Side-chain replacements in a minibinder against a RelE/ParE family toxin

The target was a type II toxin-antitoxin system RelE/ParE family toxin.

Target sequence: MNKISKRSLNFSVRALTELEDILTSVGEYTNSARSVAKLRSLFFEKFDFISEFPKAYKVQSDGSRYAFCQRYRIVYEYNEVENNVFILTVLHSLKKYP

Starting binder sequence: MSREELRRELRAALLEIYRRFKEDGHEIIEDGALELGSVQVIVRYDKLSPEEKALLEELRRRFGVKIDRFEVDGVSYVQLSLTPENYRLLQDE

Computed backbone of the complex, before any changes:
């Protein structure tokens, strides 16, 4: 049996746009390619974690789940039947959602 | 130390730091299954006592948990999160 398998990860257009905007903004604010690379790596690590453990974070009343990456909140859903993760949005972690 | 012992110790340590932070009145942004130790603990770093900061560092040293500091609008925060290895250990029965 497959003991270690990752789920497919799908991103909404909104989430992809938000990630691009976040990384661009950090690059402009810090004027540092290293800072952008570090943040990209942290996001990748968290997405990897979610792929492996999509049920690690509690489900919210609206069916979504939250994973935090420093000052950012990743909002996602996990469909157990389809065995996929759908990344809905990425926003500043302390802002109200929805 | 056995894997089962390590699991119990990590779980106990995560529950204790969560309990301590709640009792000390910290506002915690939490998510995940606390009983499994899969807690995303985010608190004001500048509000932590030296003793509480030492507890976080002890967790990092003993178990390799992730401790990340960050700022939002000039306010300092700290995030405790689990590595994949930490989470696999806690899920193991």
């Amino acid at each position: 049996m497959n003991k270690i398998s990752k789920r497919s990860l799908n991103f909404s257009v909104r989430a992809l746009t938000e990630l691009e905007d976040i990384l661009t903004s950090v690059g402009e604010y810090t004027n540092s390619a290293r800072s952008v690379a570090k943040l990209r790596s942290l996001f990748f690590e968290k997405f990897d974690f979610i792929s492996e453990f999509p049920k690690a974070y509690k489900v919210q009343s609206d069916g979504s789940r939250y994973a935090f990456c420093q000052r950012y909140r990743i909002v996602y859903e996990y469909n157990e039947v389809e065995n996929n993760v759908f990344i809905l949005t990425v926003l500043h972690s302390l802002k109200k959602y929805p | 130390m056995s894997r089962e012992e390590l699991r119990r110790e990590l779980r106990a340590a995560l529950l204790e730091i969560y309990r301590r932070f709640k009792e000390d009145g910290h506002e915690i942004i939490e998510d995940g299954a606390l009983e499994l130790g899969s807690v995303q603990v985010i608190v004001r770093y500048d509000k932590l006592s030296p003793e509480e900061k030492a507890l976080l560092e002890e967790l990092r040293r003993r178990f390799g948990v992730k401790i990340d500091r960050f700022e939002v609008d000039g306010v300092s925060y700290v995030q405790l999160s689990l590595t994949p290895e930490n989470y696999r250990l806690l899920q193991d029965e």

The structures and binding effects described here, however plausible, were computed rather than measured.

Round 1. G32A+S38A left predicted affinity about unchanged, and the starting design remained the current lead. Both replacements lay in binder loops. Removing the S38 hydroxyl ended a hydrogen bond to the backbone of target A56, a residue that the new A32 only grazed. Binder Q40 also lost its contacts with target A67 and F68. The contacts did not explain why these losses cost so little.

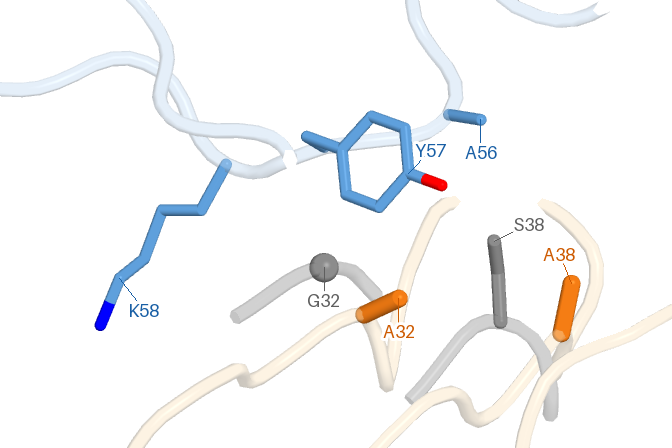
G32A+S38A beside target A56, Y57 and K58, with old side chains in gray, new ones in orange and target residues in blue. In every panel, a dashed line is a polar contact in that particular model; the discussion ignores those that don't recur across predictions.

Round 2. G32D+Q79R seemed to hurt predicted binding severely, and no reliable complex emerged. In the lead, Q79 on the binder's fourth strand lay against target F68 and hydrogen-bonded to the backbone of target F68 and Q70. A long, charged arginine may have fitted poorly there, although the new aspartate in the loop could have shared the blame.

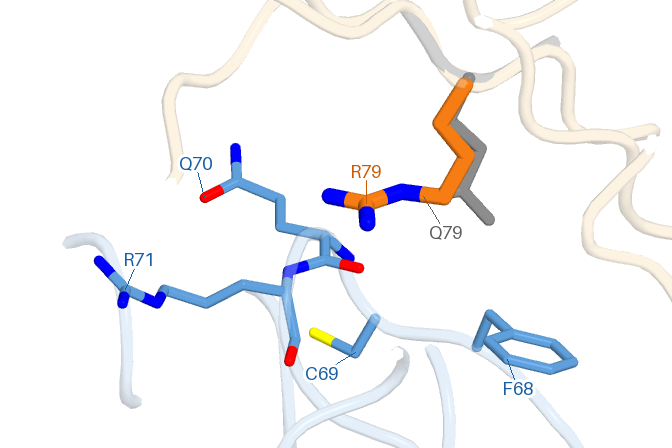
Q79R laid onto the earlier design's pose, with target F68, C69, Q70 and R71.

Round 3. With I42L+D68E+Y87R, the binder was predicted to bind far less tightly and could not be placed with confidence. Binder D68 had made no lasting contact, whereas I42 on the second strand had touched target F68, and Y87 on the third helix had covered target F49, F53 and A56. Putting a charge on that nonpolar patch was a plausible cause, though it was not tested alone.

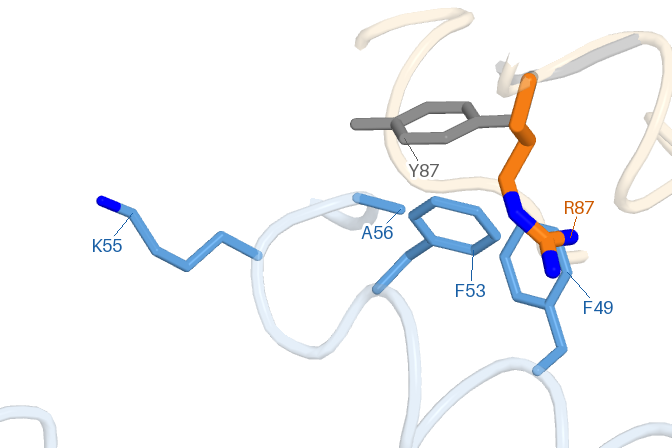
Y87R superimposed on the earlier pose, with target F49, F53, K55 and A56.

Round 4. When the binder took on V72L+Y77F, its modelled engagement with the target was impaired. On the third strand, L72 kept the valine's contact with target R71 and also reached target L94. On the fourth, F77 met target L94 as the tyrosine had. Making this pair more hydrophobic thus did not help, and no lost contact accounted for the decline.

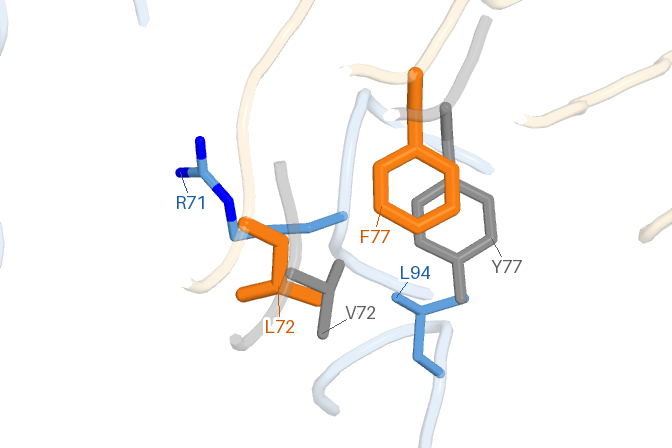
V72L+Y77F beside target R71 and L94.

Round 5. For predicted binding, I29L+E30Q was essentially inconsequential, and it was not kept. On the binder's first strand, L29 gave up the isoleucine's contact with target F68 and merely brushed target L94, while binder Q40 lost touch with target A67. The new Q30, however, settled against target F68, so one neighbor may have compensated for the other.

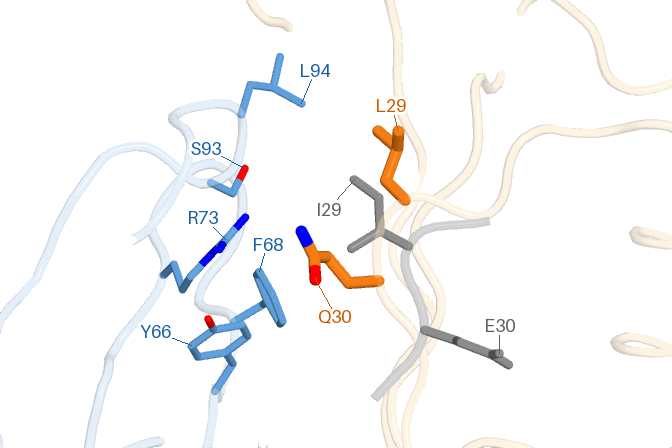
I29L+E30Q with target Y66, F68, R73, S93 and L94.

Round 6. When the binder carried K66R+Y87F, its computed affinity fell. R66 on the third strand preserved the salt bridge to target E45, and F87 still covered target F49, F53 and A56. The unchanged contacts offered no explanation. Either the missing tyrosine hydroxyl or arginine's bulkier charged group could have mattered.

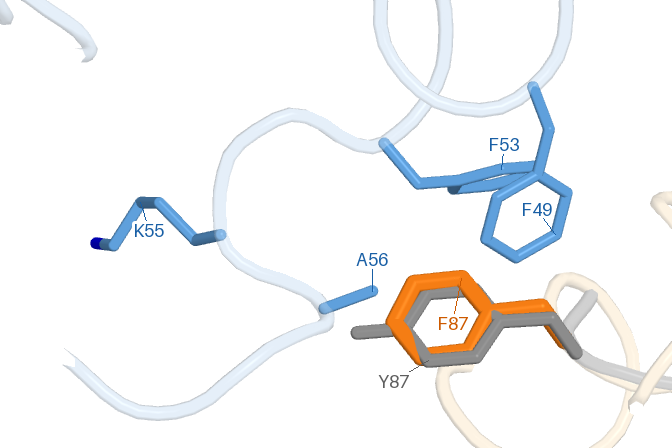
Y87F beside target F49, F53, K55 and A56.

Round 7. A33T+Q40E raised predicted affinity, and this variant became the current lead. On the second strand, E40 lost the glutamine's contacts with target Y66 and A67 but formed a salt bridge with target K46 and a hydrogen bond to target Y57, both natural partners for a carboxylate. In the binder loop, where A33 had only grazed the target, T33 hydrogen-bonded to the backbone of target K55 and A56 and lay along target A56 to K58. Binder V39 also gained contacts with target F49, A56 and Y57. Neither replacement could be credited alone.

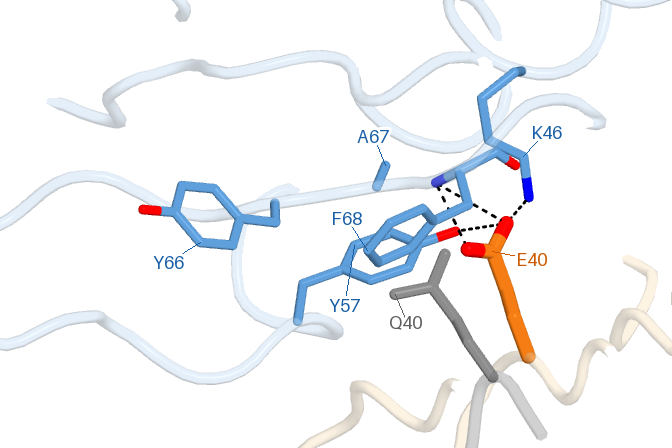
Q40E with target K46, Y57, Y66, A67 and F68.

Round 8. Q79Y+P84N seemed to help predicted binding, and both replacements joined the current lead. Y79 kept a hydrogen bond to the backbone of target F68, traded the one at target Q70 for one to target K46, and set its ring against target F68. On the third helix, N84 retained the proline's contacts with target F49 and F53 and added hydrogen bonds to target D48 and E52, which proline cannot donate. Binder Q91 reached target F53, while binder D31 and T33 lost some contacts. Either replacement may have helped by combining packing with hydrogen bonding.

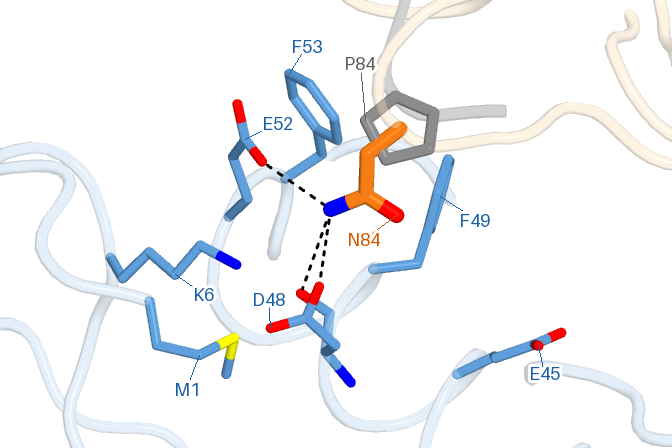
P84N with nearby target residues, including D48, F49, E52 and F53.

Round 9. With F70M+R88K, the modelled binder appeared to bind much less tightly. On the third strand, M70 still met target Q70 and R71 but lacked the phenylalanine's contact with target L94. On the third helix, K88 reproduced the arginine's salt bridge to target E52 and contact with target F53. The damage may have been indirect, since the hydrogen bonds from binder Y79 to target K46 and from binder N84 to target D48 both disappeared.

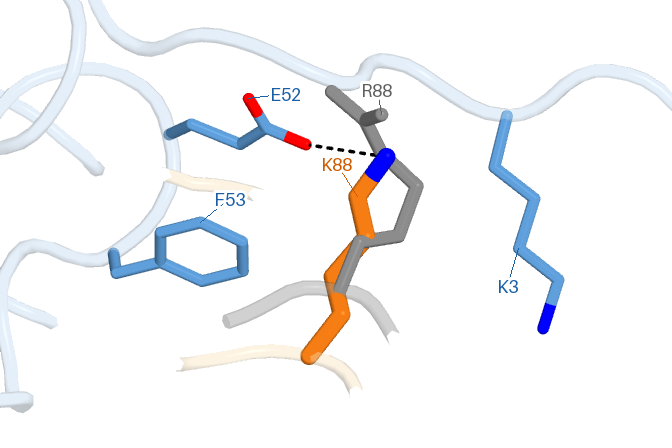
R88K beside target K3, E52 and F53.

Round 10. Once the binder took on Y77M+N84D, its predicted engagement was greatly impaired, with no dependable binding mode. Aspartate resembles asparagine in shape, but at binder position 84 it replaced a hydrogen-bond donor with a negative charge where target D48 and E52 had been the partners. Repulsion was a reasonable inference, although removing the binder's Y77 ring from target L94 may also have contributed.

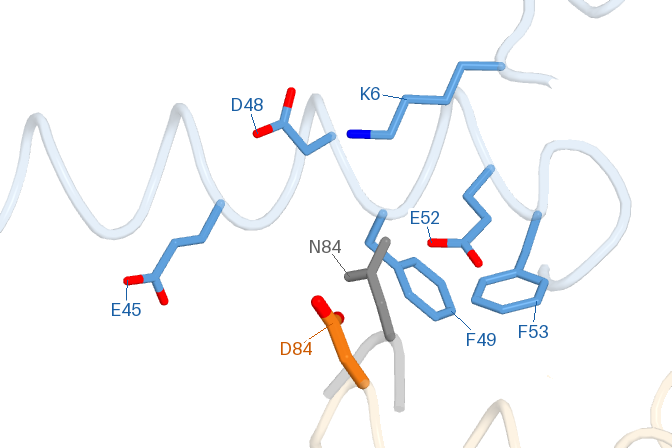
N84D with target K6, E45, D48, F49, E52 and F53.

Round 11. For computed binding, F70Q+V75W was very harmful and left the binder's placement uncertain. Glutamine removed the ring that had rested on target Q70, R71 and L94. Tryptophan added considerable bulk on the fourth strand, where V75 had only skimmed target Y97. Lost packing, crowding or both could have been responsible.

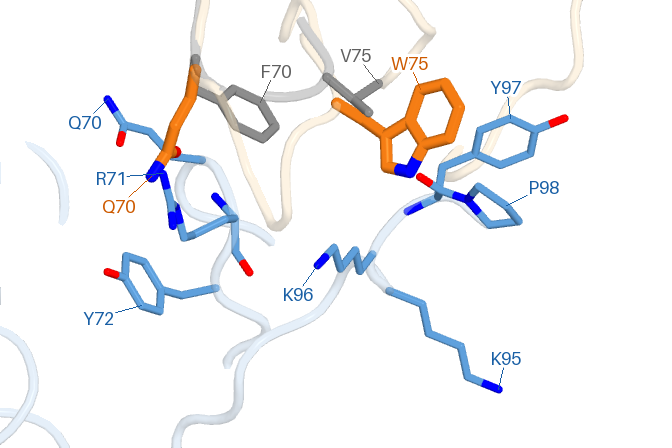
F70Q+V75W laid onto the earlier pose, with target residues including Q70, R71 and Y97.

Round 12. With the binder carrying D31E+E40A+F70M, expected affinity fell sharply and the pose shifted. A40 still touched target Y57 but could neither hydrogen-bond to it nor pair with target K46. Binder E31 left target F68, and M70 retained only target Q70. Binder V72 and N84 also lost their links to target R71 and D48, respectively. A hydrogen bond gained between binder S38 and the backbone of target A56 evidently did not offset these losses.

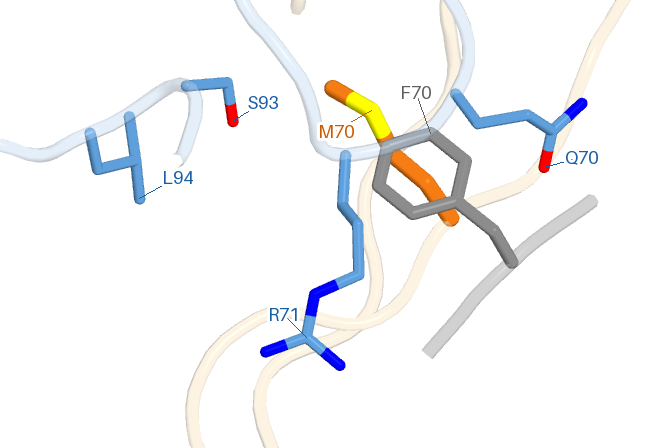
F70M beside target Q70, R71, S93 and L94.

Round 13. D31Q+T33S+F70W raised predicted affinity, and all three were carried into the current lead. On the first strand, Q31 kept the aspartate's contact with target F68, and its longer, neutral side chain also reached target Y57 and hydrogen-bonded to the backbone of target Y66. S33 made no steady contact, but T33 had by then been only marginally involved. W70 kept an aromatic ring against target Q70 and R71 while losing target L94. The new contacts pointed to binder Q31, although its effect was not isolated.

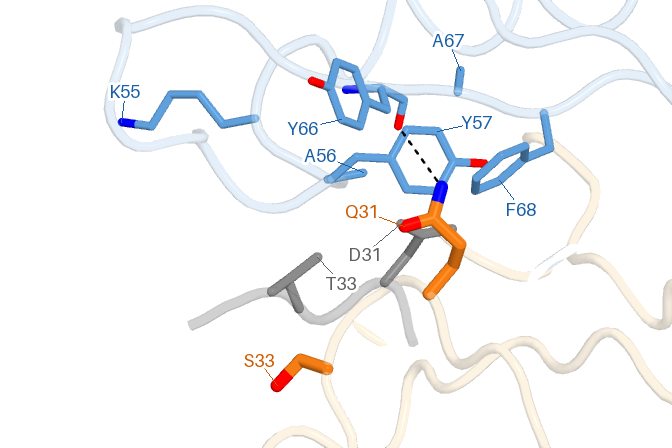
D31Q+T33S with target K55, A56, Y57, Y66, A67 and F68.

Round 14. E40M+Y87V seemed to hurt modelled binding badly, and the binder adopted a different pose. M40 lay against target F68 and lacked the glutamate's hydrogen bond to target Y57. The small V87 reached only target F49, whereas tyrosine had also spanned target F53 and A56. Weakening a polar anchor and an aromatic one together may have let the binder move.

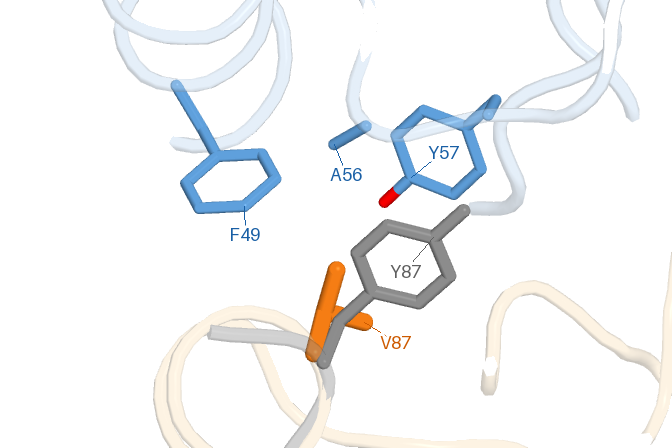
Y87V with target F49, A56 and Y57, the old binder laid onto the new pose.

Round 15. With Y77F+R88N+Q91N, the binder was predicted to hold the target far more weakly, and no trustworthy arrangement was found. In the lead, binder Y77 no longer made a steady contact, but R88 paired with target E52, and both R88 and Q91 leaned on target F53. The shorter, uncharged asparagines probably could not replace these interactions. Y77F, also present in the weaker variant of round 4, could not be ruled out.

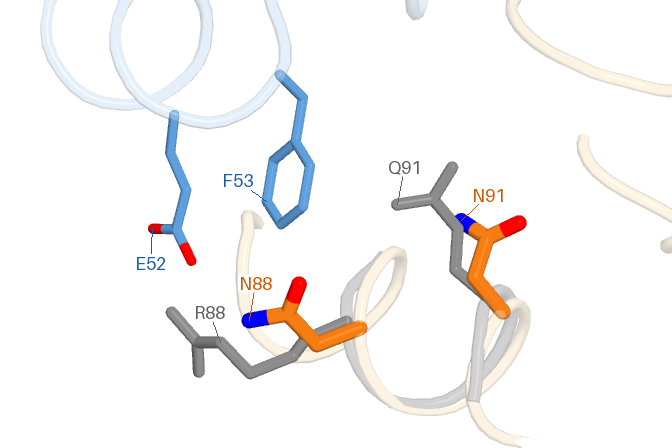
R88N+Q91N superimposed on the earlier pose, with target E52 and F53.

Round 16. When the binder took on Q31E+V72E+N84A, its computed engagement was strongly impaired and its position shifted. E31 lost the glutamine's contacts with target Y57, Y66 and F68 and, as in round 12, only brushed target K58. A84 could not hydrogen-bond to target D48 or E52 and scarcely reached target F49 and F53. Binder E72 did form a salt bridge with target R71, but this apparently could not make up for the two missing amides.

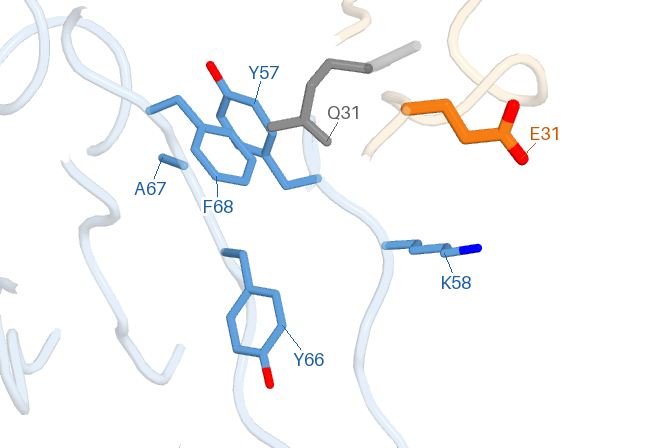
Q31E with target Y57, K58, Y66, A67 and F68.

Round 17. When the binder carried Q31I+R88Y, its predicted affinity fell steeply. I31 still lay against target Y57 and F68, but the hydrogen bond to the backbone of target Y66 gave way to a main-chain one with target K58. Y88 stayed on target F53 while exchanging the salt bridge to target E52 for a hydrogen bond. Binder E40 also lost its hydrogen bond to target Y57. Since packing largely survived, the altered polar interactions were the likelier cause.

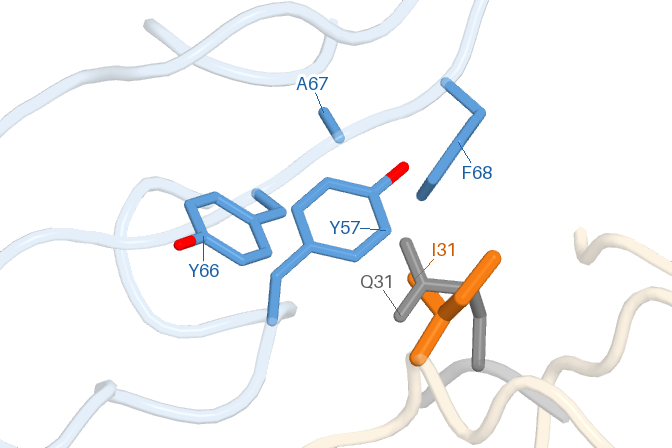
Q31I beside target Y57, Y66, A67 and F68.

The best design overall was the lead from round 13. It differed from the start by D31Q+A33S+Q40E+F70W+Q79Y+P84N and was predicted to bind far better, with a confidently modelled interface.

Final binder sequence: MSREELRRELRAALLEIYRRFKEDGHEIIEQGSLELGSVEVIVRYDKLSPEEKALLEELRRRFGVKIDRWEVDGVSYVYLSLTNENYRLLQDE

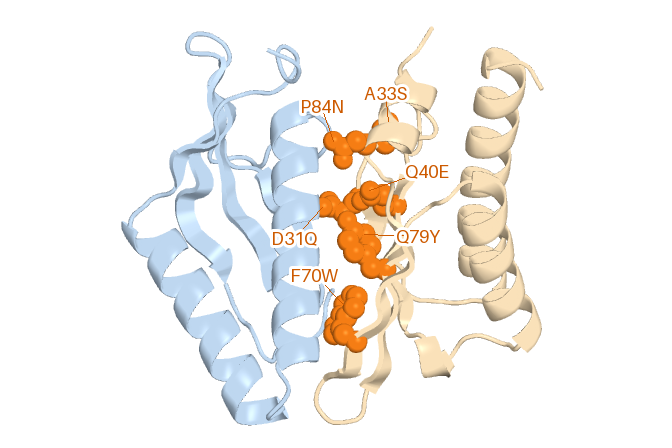
The whole final complex, with the target in pale blue, the binder in pale orange and side chains that differ from the start as orange spheres.

Overall, the predictions favored a binder that covered two aromatic patches on the target and paired with the polar groups around them. At target Y57 and F68, the binder's strands supplied nonpolar I29 and I42, a neutral amide at position 31 for the target backbone, a carboxylate at 40 for target Y57, and a tyrosine at 79 for target K46. At target F49 and F53, the binder's third helix supplied Y87 and Q91, with a hydrogen-bond donor at 84 for target D48 and E52 and an arginine at 88 for target E52. An aromatic residue at binder position 70 and a valine at 72 rested on target R71, while binder K66 paired with target E45.

The predictions disfavored variants with glutamate at binder position 31, aspartate or alanine at 84, a nonpolar residue at 40, a nonaromatic residue at 70, or any tested substitute for Y77, Y87 or R88. Because every round combined replacements, each of these preferences remained an inference.